The target is a ribosomal protein of the L7Ae/L30e/S12e/Gadd45 family, from Eubacteriales. The site considered here takes in one face of a helix, the loop and strand that follow it, and the protein's C-terminal end. The binder is a nanobody of 120 residues.

Target sequence: MNFLSTLGLCRKSGRLIHGFDPVCEELKNPKSKIAGVILASDVSEKTQKEMRFFCDKYSALLSQCDCTMDEIKSVLGKRTGVLAVLDEGLYASLTGEHKGK

Starting nanobody: QVQLQESGGGLVQPGGSLRLSCAASGFTISDNAMSWVRQAPGEGREWVSSIGPKGGRTFYAKSVKGRFTIARDNVKNTLYLLMDSLKSDDTAVYYCAKGVTMSISSLSSWGQGTQVTVSS

This is the structural model for those sequences.
């Protein structure tokens, strides 16, 4: 299953938070179920630095995908560069942890 | 001045164990997110494991989960990677770095690396 198809599954199953502010607010929650955060390929340097700060501070994995915000919009219906995934298995699938064999 | 020094690598037989160490100076390991990354010959760097700051979560690549354990010793200001059930695929240079990101380019303060060789 490719990235965009898996992302659609995350949204449909209720395991996706998107947007800079909603993701940052959920990261602050000590009972947060965020498995990790994914950035679109074309987010600004400012967004990358700020999300790095929050993920380091609140102990969440951070990765960046090959998809642009426009490609993500085609699946989610909203243009966004920041995605939080609420499931470890779905996060691993989205990030392409192929070395896990 | 931030510095990381890895050690504890070596030659080990399949099924064996090693403990890697990453001694830090210039910052407090327990106040920072930290990662282990490895690079096999002729391949790109691969994220292995991360640990968040104080009371933080641990994270593992699927390929090492259940076999490797990330830990730290606040008294010695040292990060560890306890490796069990080693396989030939684990042969690589292992680096520690500051940060929790799987995006290798975003990690900072890299050490020199320590070689782990799992002999066939």
């Amino acid at each position: 299953m490719n990235f965009l198809s898996t992302l659609g599954l995350c949204r449909k199953s209720g395991r996706l938070i998107h947007g800079f502010d909603p993701v940052c607010e959920e990261l602050k929650n000590p009972k947060s179920k965020i498995a990790g955060v994914i950035l679109a390929s074309d987010v600004s340097e400012k967004t990358q630095k700020e999300m790095r700060f929050f993920c380091d501070k609140y102990s969440a994995l951070l990765s960046q995908c090959d998809c642009t915000m426009d490609e993500i919009k085609s699946v989610l219906g909203k243009r966004t560069g920041v995605l939080a995934v609420l499931d470890e298995g779905l996060y691993a699938s989205l990030t392409g942890e192929h070395k896990g064999k | 001045q931030v510095q990381l020094q890895e050690s504890g690598g070596g030659l080990v037989q399949p099924g064996g164990s090693l403990r890697l160490s990453c001694a830090a100076s210039g910052f407090t390991i327990s106040d920072n997110a930290m990662s282990w990354v490895r690079q096999a010959p002729g391949e790109g760097r691969e994220w292995v494991s991360s640990i968040g700051p104080k009371g933080g979560r641990t994270f593992y690549a699927k390929s090492v989960k259940g076999r490797f354990t990330i830990a730290r010793d606040n008294v010695k200001n040292t990060l560890y990677l306890l490796m069990d059930s080693l396989k030939s695929d684990d042969t690589a240079v292992y680096y520690c770095a500051k940060g929790v990101t799987m995006s290798i380019s975003s990690l900072s303060s890299w050490g020199q690396g320590t070689q782990v060789t799992v002999s066939s």

Structures and outcomes here are all computed, so each verdict reflects a predicted interface rather than a measured affinity. Residues are numbered sequentially along each chain, not by an antibody scheme. Each mutant is compared with the parent sequence, meaning the best design so far. At first that is the starting nanobody, which cannot be placed reliably on the target, so its residues have no dependable contacts.

The first mutant puts two lysines into the nanobody's CDR2 loop, Gly52Lys and Arg57Lys. It is predicted to bind more weakly, and the parent sequence stays. Its position on the target is also uncertain, so contacts cannot explain the loss.

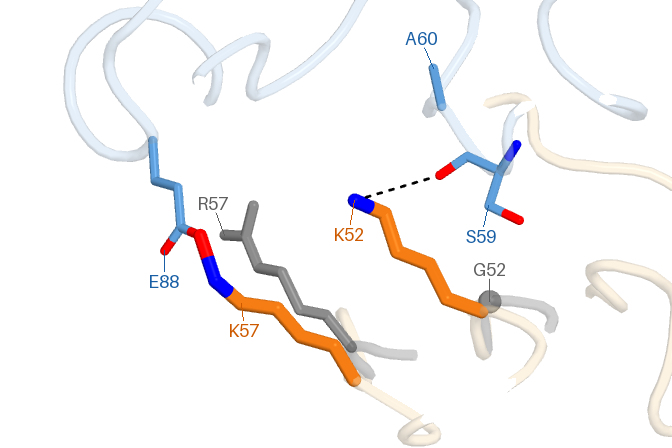
Gly52Lys and Arg57Lys, with the parent overlaid on the mutant's pose, old side chains in gray, new ones in orange, and target Ser59, Ala60 and Glu88 in blue. The close-ups each come from a single predicted structure, whose polar contacts are dashed; some don't hold up in repeat predictions, and the text doesn't count them.

Ser50Asp, also in CDR2, trades a small hydroxyl side chain for a negative charge. The predicted effect is negative. No clear binding mode emerges to suggest why, and the serine is kept.

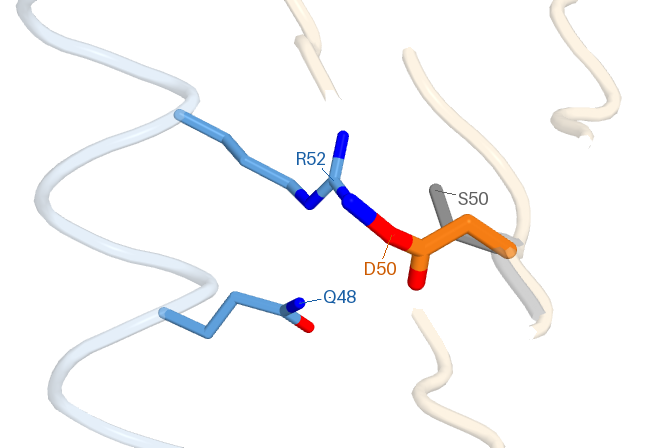
Ser50Asp with target Gln48 and Arg52, the parent overlaid on the mutant's pose.

In CDR3, Gly99Lys and Ser108Asn replace a flexible glycine with a long, charged residue and a serine with an amide. The pair is predicted to be damaging and is dropped. The pose remains unresolved, and either mutation could be responsible.

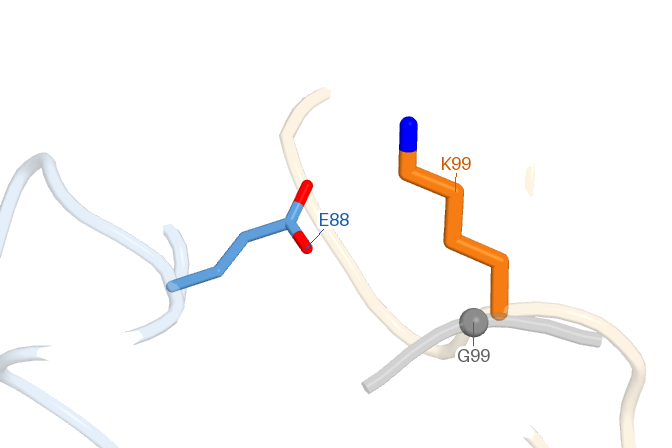
Gly99Lys with target Glu88, the parent superimposed on the mutant's pose.

Ser106Thr and Ser108Pro add a methyl group at one CDR3 position and constrain the backbone at another. They are predicted to be tolerated, with about the same result as the parent sequence, which is retained. In this model Thr106 makes a backbone hydrogen bond to target Arg52, and Pro108 grazes the same arginine, but these contacts bring no clear benefit.

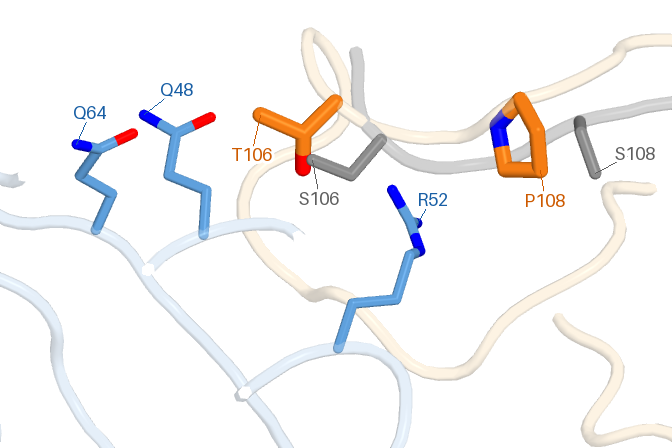
Ser106Thr and Ser108Pro with target Gln48, Arg52 and Gln64.

Arg57Glu reverses a charge in CDR2, while Ser108Asp adds an acid to CDR3. This more negatively charged nanobody is predicted to bind more weakly and is set aside. There is no trustworthy pose to inspect, and the result does not separate the two mutations.

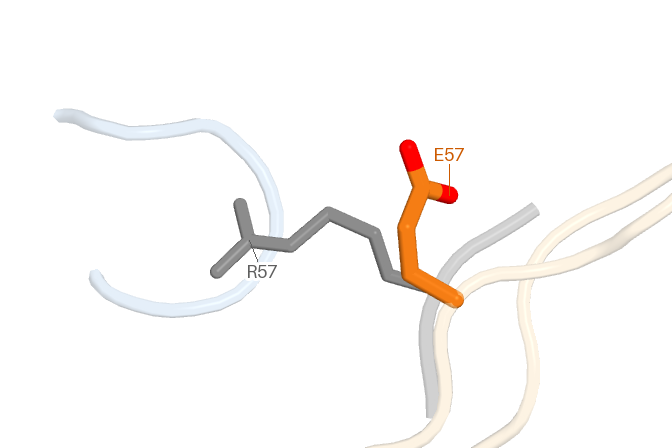
Arg57Glu, with the parent overlaid on the mutant's pose and no target residue near enough to draw.

Ser106Asn exchanges one small polar CDR3 residue for another. Predicted binding is essentially unchanged, and the nanobody's placement is as uncertain as before. The parent sequence stands.

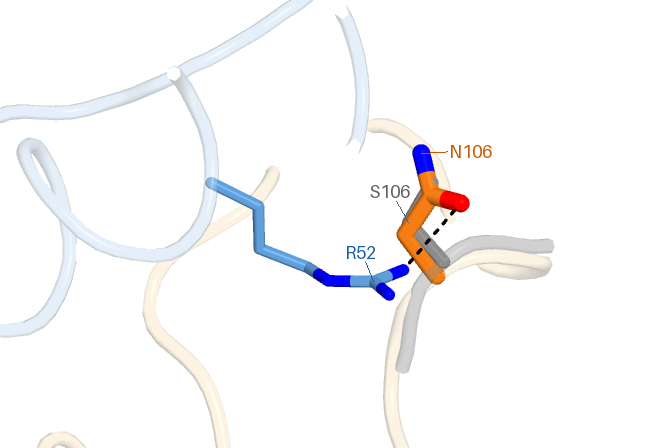
Ser106Asn with target Arg52.

Ala33Tyr in CDR1 and Val100Arg in CDR3 replace compact nonpolar side chains with much larger ones. Together they are predicted to be damaging, and neither is kept. Added bulk or charge may be the problem, but there is no reliable complex in which to check.

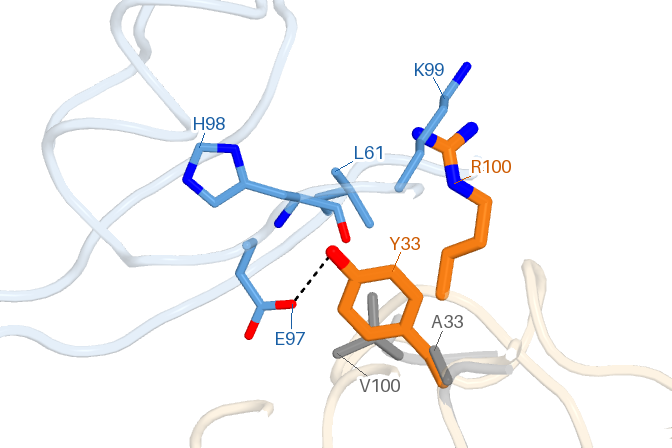
Ala33Tyr and Val100Arg with target Leu61, Glu97, His98 and Lys99, the parent overlaid on the mutant's pose.

Ala33Lys changes that CDR1 position alone. The predicted effect is negative, so the alanine stays. Here the cost belongs to a single mutation, although the unsettled pose leaves its structural cause open.

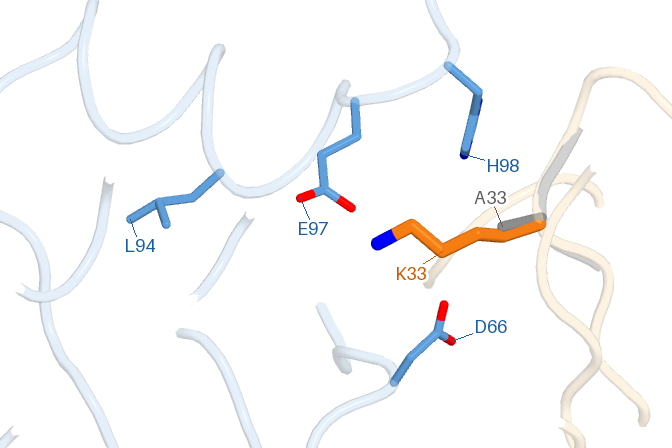
Ala33Lys with target Asp66, Leu94, Glu97 and His98, the parent superimposed on the mutant's pose.

Val100Leu and Ser103Ile lengthen one nonpolar CDR3 side chain and replace a polar one with a branched hydrocarbon. This mutant is predicted to bind far more tightly, and it becomes the parent sequence.

The nanobody now has a defined pose. Leu100 rests against target Asp56, Ser59 and Leu61, where the helix gives way to a loop, and makes a backbone hydrogen bond to that aspartate. Ile103 lies along the target strand at Leu62, Ser63 and Gln64. The two side chains plausibly anchor CDR3 by burying nonpolar surface, which even polar target residues offer through their carbon atoms. Since the mutations arrive together, they share the credit.

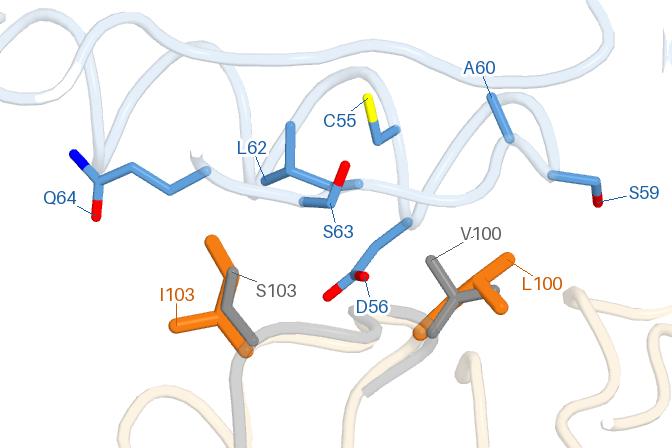
Val100Leu and Ser103Ile with target Asp56, Ser59, Leu62, Ser63 and Gln64.

Ala33Phe enlarges a residue that sits against target Asp56, and Ile103Ser restores serine where the isoleucine covers target Leu62, Ser63 and Gln64. The predicted effect is strongly negative, and the parent sequence is unchanged. The defined pose is lost even though the nanobody still has Leu100. Serine probably gives up the packing on the strand, and phenylalanine may crowd a space that suits alanine, but their shares cannot be separated.

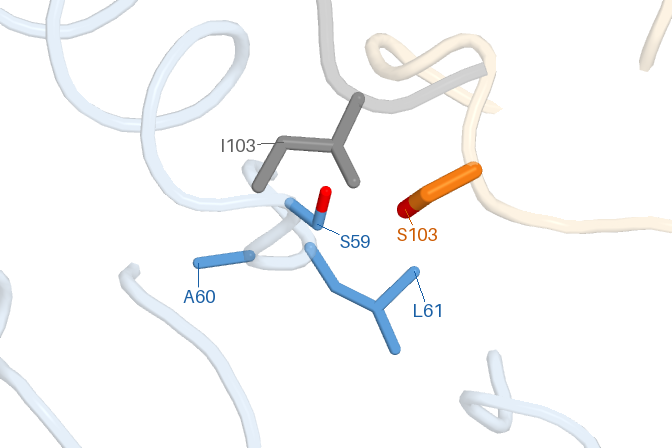
Ile103Ser with target Ser59, Ala60 and Leu61, the parent overlaid on the mutant's pose.

Ser108Asp now appears alone, at a CDR3 serine with no consistent target contact. It is predicted to be advantageous and joins the parent sequence. Asp108 only brushes target Arg52 in this model, so the likely benefit is attraction between opposite charges, which does not need close packing. The same mutation was part of an unfavorable pair with Arg57Glu; either that partner or the lack of a settled pose could account for the difference.

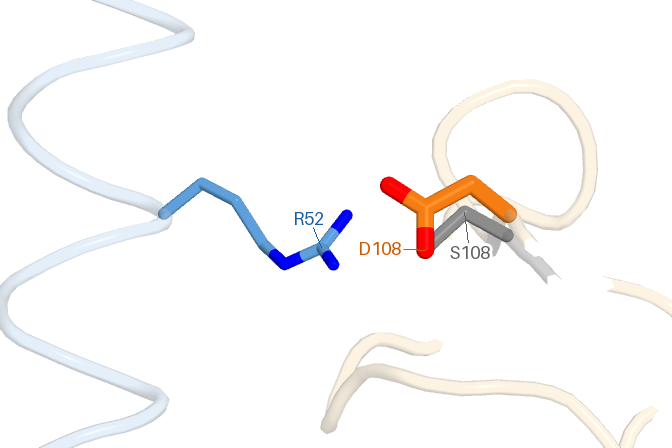
Ser108Asp with target Arg52.

Met102Thr and Ser106Leu alter two CDR3 residues at the interface. Met102 lies against target Leu61, Ser63, Tyr91, Thr95 and His98, and its backbone hydrogen-bonds to that of target Leu62. Ser106 bonds to target Arg52 through both backbone and side chain. The mutant is predicted to bind more tightly, and both mutations are carried forward.

Thr102 keeps the backbone pairing and the contact with target Leu61, packs against target Glu97, and hydrogen-bonds to both that glutamate and target Ser63. Leu106 retains the backbone bond to target Arg52 while leaning on that residue and target Gln48. Nearby, the nanobody's Leu100 gains packing against target Ala60 and a backbone pairing with target Leu62, which its Thr101 now rests against too. In exchange, the nanobody's Phe59 loses contact with target Ser59, and its Lys98 and Thr101 lose contacts with target Arg52. CDR3 seems to settle more closely along the strand, though neither mutation can be credited alone.

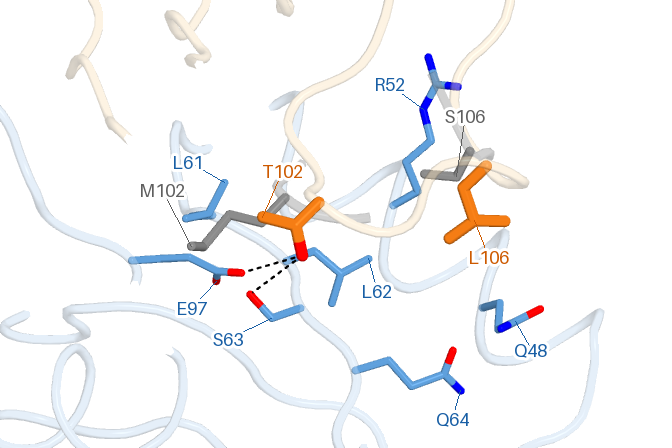
Met102Thr and Ser106Leu with target Gln48, Arg52, Leu61, Leu62, Ser63 and Glu97.

Leu100Val shortens the side chain that touches target Asp56, Ser59, Ala60 and Leu61, and Thr102Gln lengthens the one bonded to target Ser63 and Glu97. The combination is predicted to be highly damaging and is not kept. Val100 reaches only target Cys55 and Asp56, losing the loop contacts and the backbone pairing with target Leu62. Gln102 still bonds to target Glu97 but exchanges target Ser63 for Tyr91. A looser fit against the loop is a reasonable explanation, and the glutamine may contribute as well.

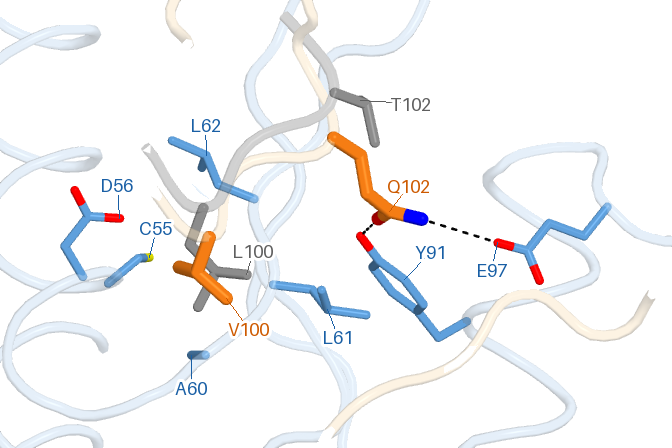
Leu100Val and Thr102Gln with target Cys55, Asp56, Leu61, Leu62, Tyr91 and Glu97.

Thr101Gly removes a side chain that lies against target Leu62 and hydrogen-bonds to its backbone. With it comes Asp108Asn, neutralizing a residue that forms a salt bridge with target Arg52 in the current parent. Predicted binding is far weaker, so the parent sequence stays.

Gly101 barely reaches target Leu61 and Leu62, and Asn108 makes only glancing contact with the arginine. Neighbors in CDR3 suffer too: Leu100 loses its backbone pairing with target Leu62, and Thr102 its packing against target Leu61. Glycine may loosen this stretch of CDR3 while the amide removes a useful charge attraction.

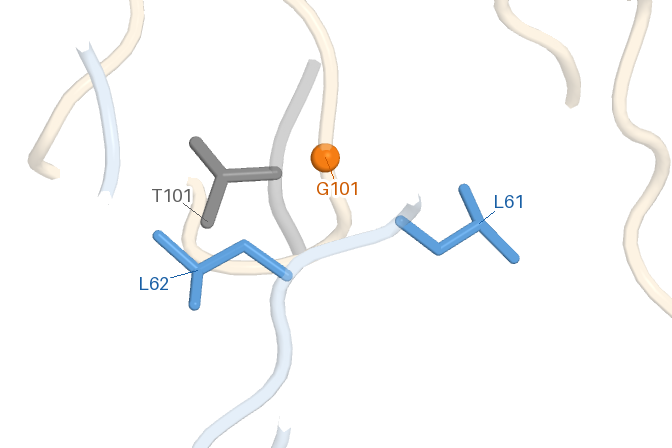
Thr101Gly with target Leu61 and Leu62.

Leu100Lys places a charged side chain where leucine packs against target Asp56, Ser59, Ala60 and Leu61. The predicted effect is large and negative, and leucine is retained.

The contacts alone do not explain this. Lys100 keeps the backbone bonds and most of the packing, and adds hydrogen bonds to the backbone of target Cys55, Tyr58 and Ala60. The nanobody's Arg57 even gains a salt bridge with target Glu88. One plausible reading is that pulling a charged amine out of water costs more than those bonds repay. A longer list of contacts need not mean a better interface.

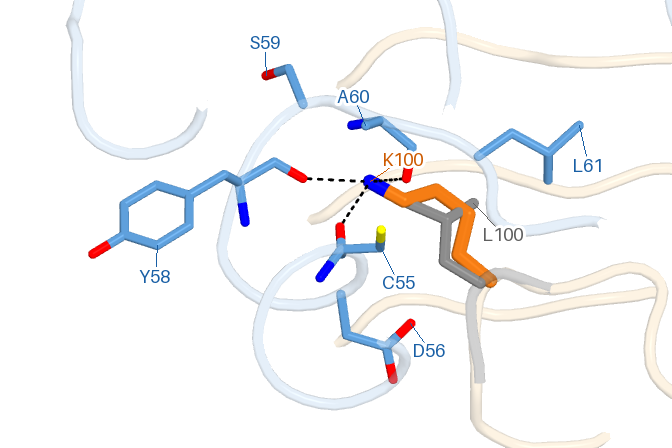
Leu100Lys with target Cys55, Asp56, Tyr58, Ser59, Ala60 and Leu61.

Ile103Met changes the residue covering target Leu62, Ser63 and Gln64, and Leu107Gly removes a CDR3 side chain that only skims target Arg52. This mutant is predicted to bind much more weakly and is discarded.

Met103 still covers the strand and also reaches target Gln48, while Gly107 has no lasting contact. The pose shifts, however, and the nanobody's Leu100, Thr102 and Leu106 lose their packing against target Asp56, Leu61 and Arg52, respectively. Both new residues are more flexible than the old ones, so either could let CDR3 slip. A residue that scarcely meets the target may still help hold a loop in shape.

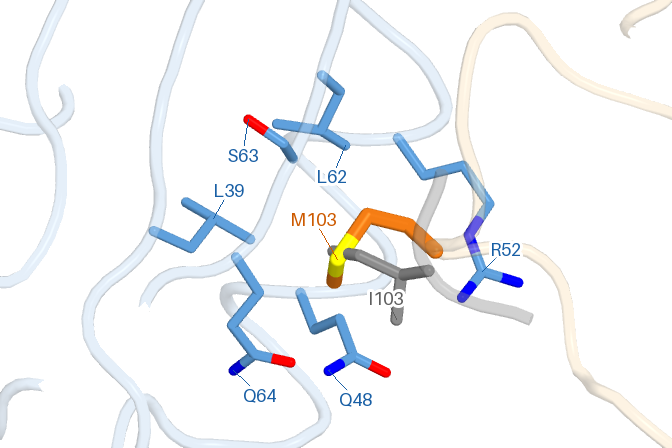
Ile103Met with target Leu39, Gln48, Arg52, Leu62, Ser63 and Gln64.

Leu100Ala trims the side chain lying against the target's helix end and loop, while Thr102Gln again replaces the threonine bonded to target Ser63 and Glu97. The pair is predicted to be severely damaging, leaving the parent sequence in place. Ala100 retains only the backbone hydrogen bond to target Asp56. Gln102 this time bonds to target Ser63 and loses target Glu97. Lost leucine packing is again a likely cause, but both shorter replacements at this position come with Thr102Gln, so the effect of size is not isolated.

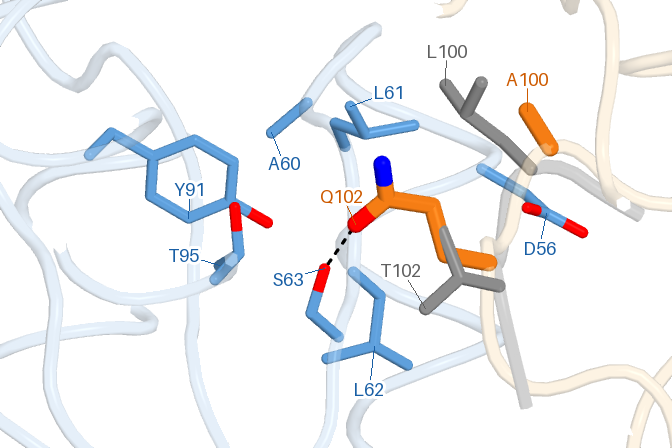
Leu100Ala and Thr102Gln with target Asp56, Ala60, Leu61, Leu62 and Ser63.

Thr101Gly and Asp108Thr change the residue bonded to the backbone of target Leu62 and the one salt-bridged to target Arg52. The predicted effect is strongly negative, and neither is adopted. Both new residues make only slight contact, and once more the nanobody's Leu100 loses its backbone pairing and its Thr102 comes away from target Leu61. Threonine cannot replace the aspartate's charge any more than asparagine can, although the glycine common to both mutants could explain much of the loss.

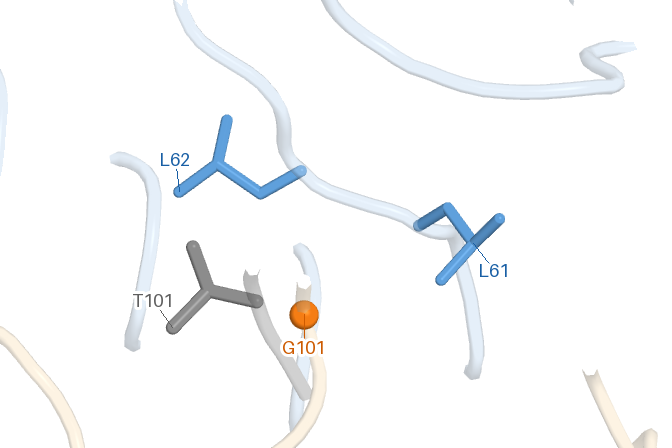
Thr101Gly in the mutant carrying Asp108Thr, with target Leu61 and Leu62.

The best design overall carries Val100Leu, Met102Thr, Ser103Ile, Ser106Leu and Ser108Asp, all in CDR3. It is predicted to bind far more tightly than the starting nanobody, and its interface is modelled with confidence.

Final sequence: QVQLQESGGGLVQPGGSLRLSCAASGFTISDNAMSWVRQAPGEGREWVSSIGPKGGRTFYAKSVKGRFTIARDNVKNTLYLLMDSLKSDDTAVYYCAKGLTTIISLLDSWGQGTQVTVSS

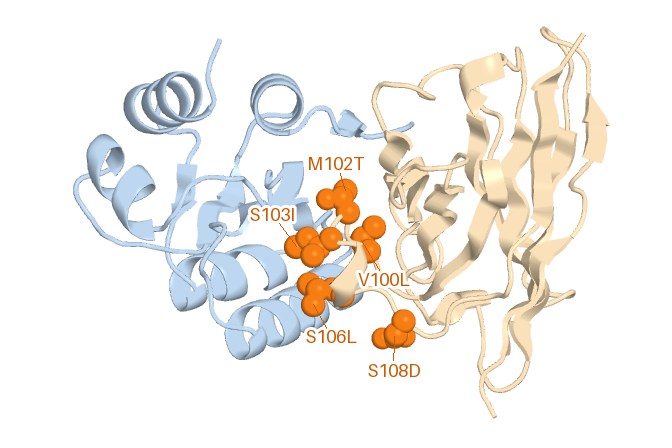
The final complex, with the target in pale blue, the nanobody in pale orange, and side chains that differ from the start as orange spheres.

What the predictions favor for this target is a CDR3 that pairs its backbone with target Leu62, with medium-sized nonpolar side chains on either side. On the nanobody, that means leucine at position 100, against the helix end and loop, and isoleucine at 103, over the strand. Between them, threonines at 101 and 102 supply short polar side chains, the first bonding to the backbone of target Leu62 and the second to target Ser63 and Glu97. Target Arg52 is best met in two ways, by packing from the nanobody's Leu106 and a negative charge from its Asp108.

Unchanged residues complete the modelled interface, though most were never varied. The nanobody's Ala33 and Pro53 sit against target Asp56, its Trp47 and Phe59 cover target Leu61, and its Arg57 bonds to the backbone of target Ile34 and Ser59. Its Thr58, Tyr60, Lys62 and Lys65 hold the target's C-terminal end, largely through hydrogen bonds to the backbone.

The predictions argue most directly against lysine at nanobody position 100 and, in the starting background, against lysine at 33 or aspartate at 50. Paired mutations also suggest avoiding bulk at 33, a shorter side chain at 100, glutamine at 102, serine or methionine at 103, glycine at 101 or 107, and loss of the charge at 108.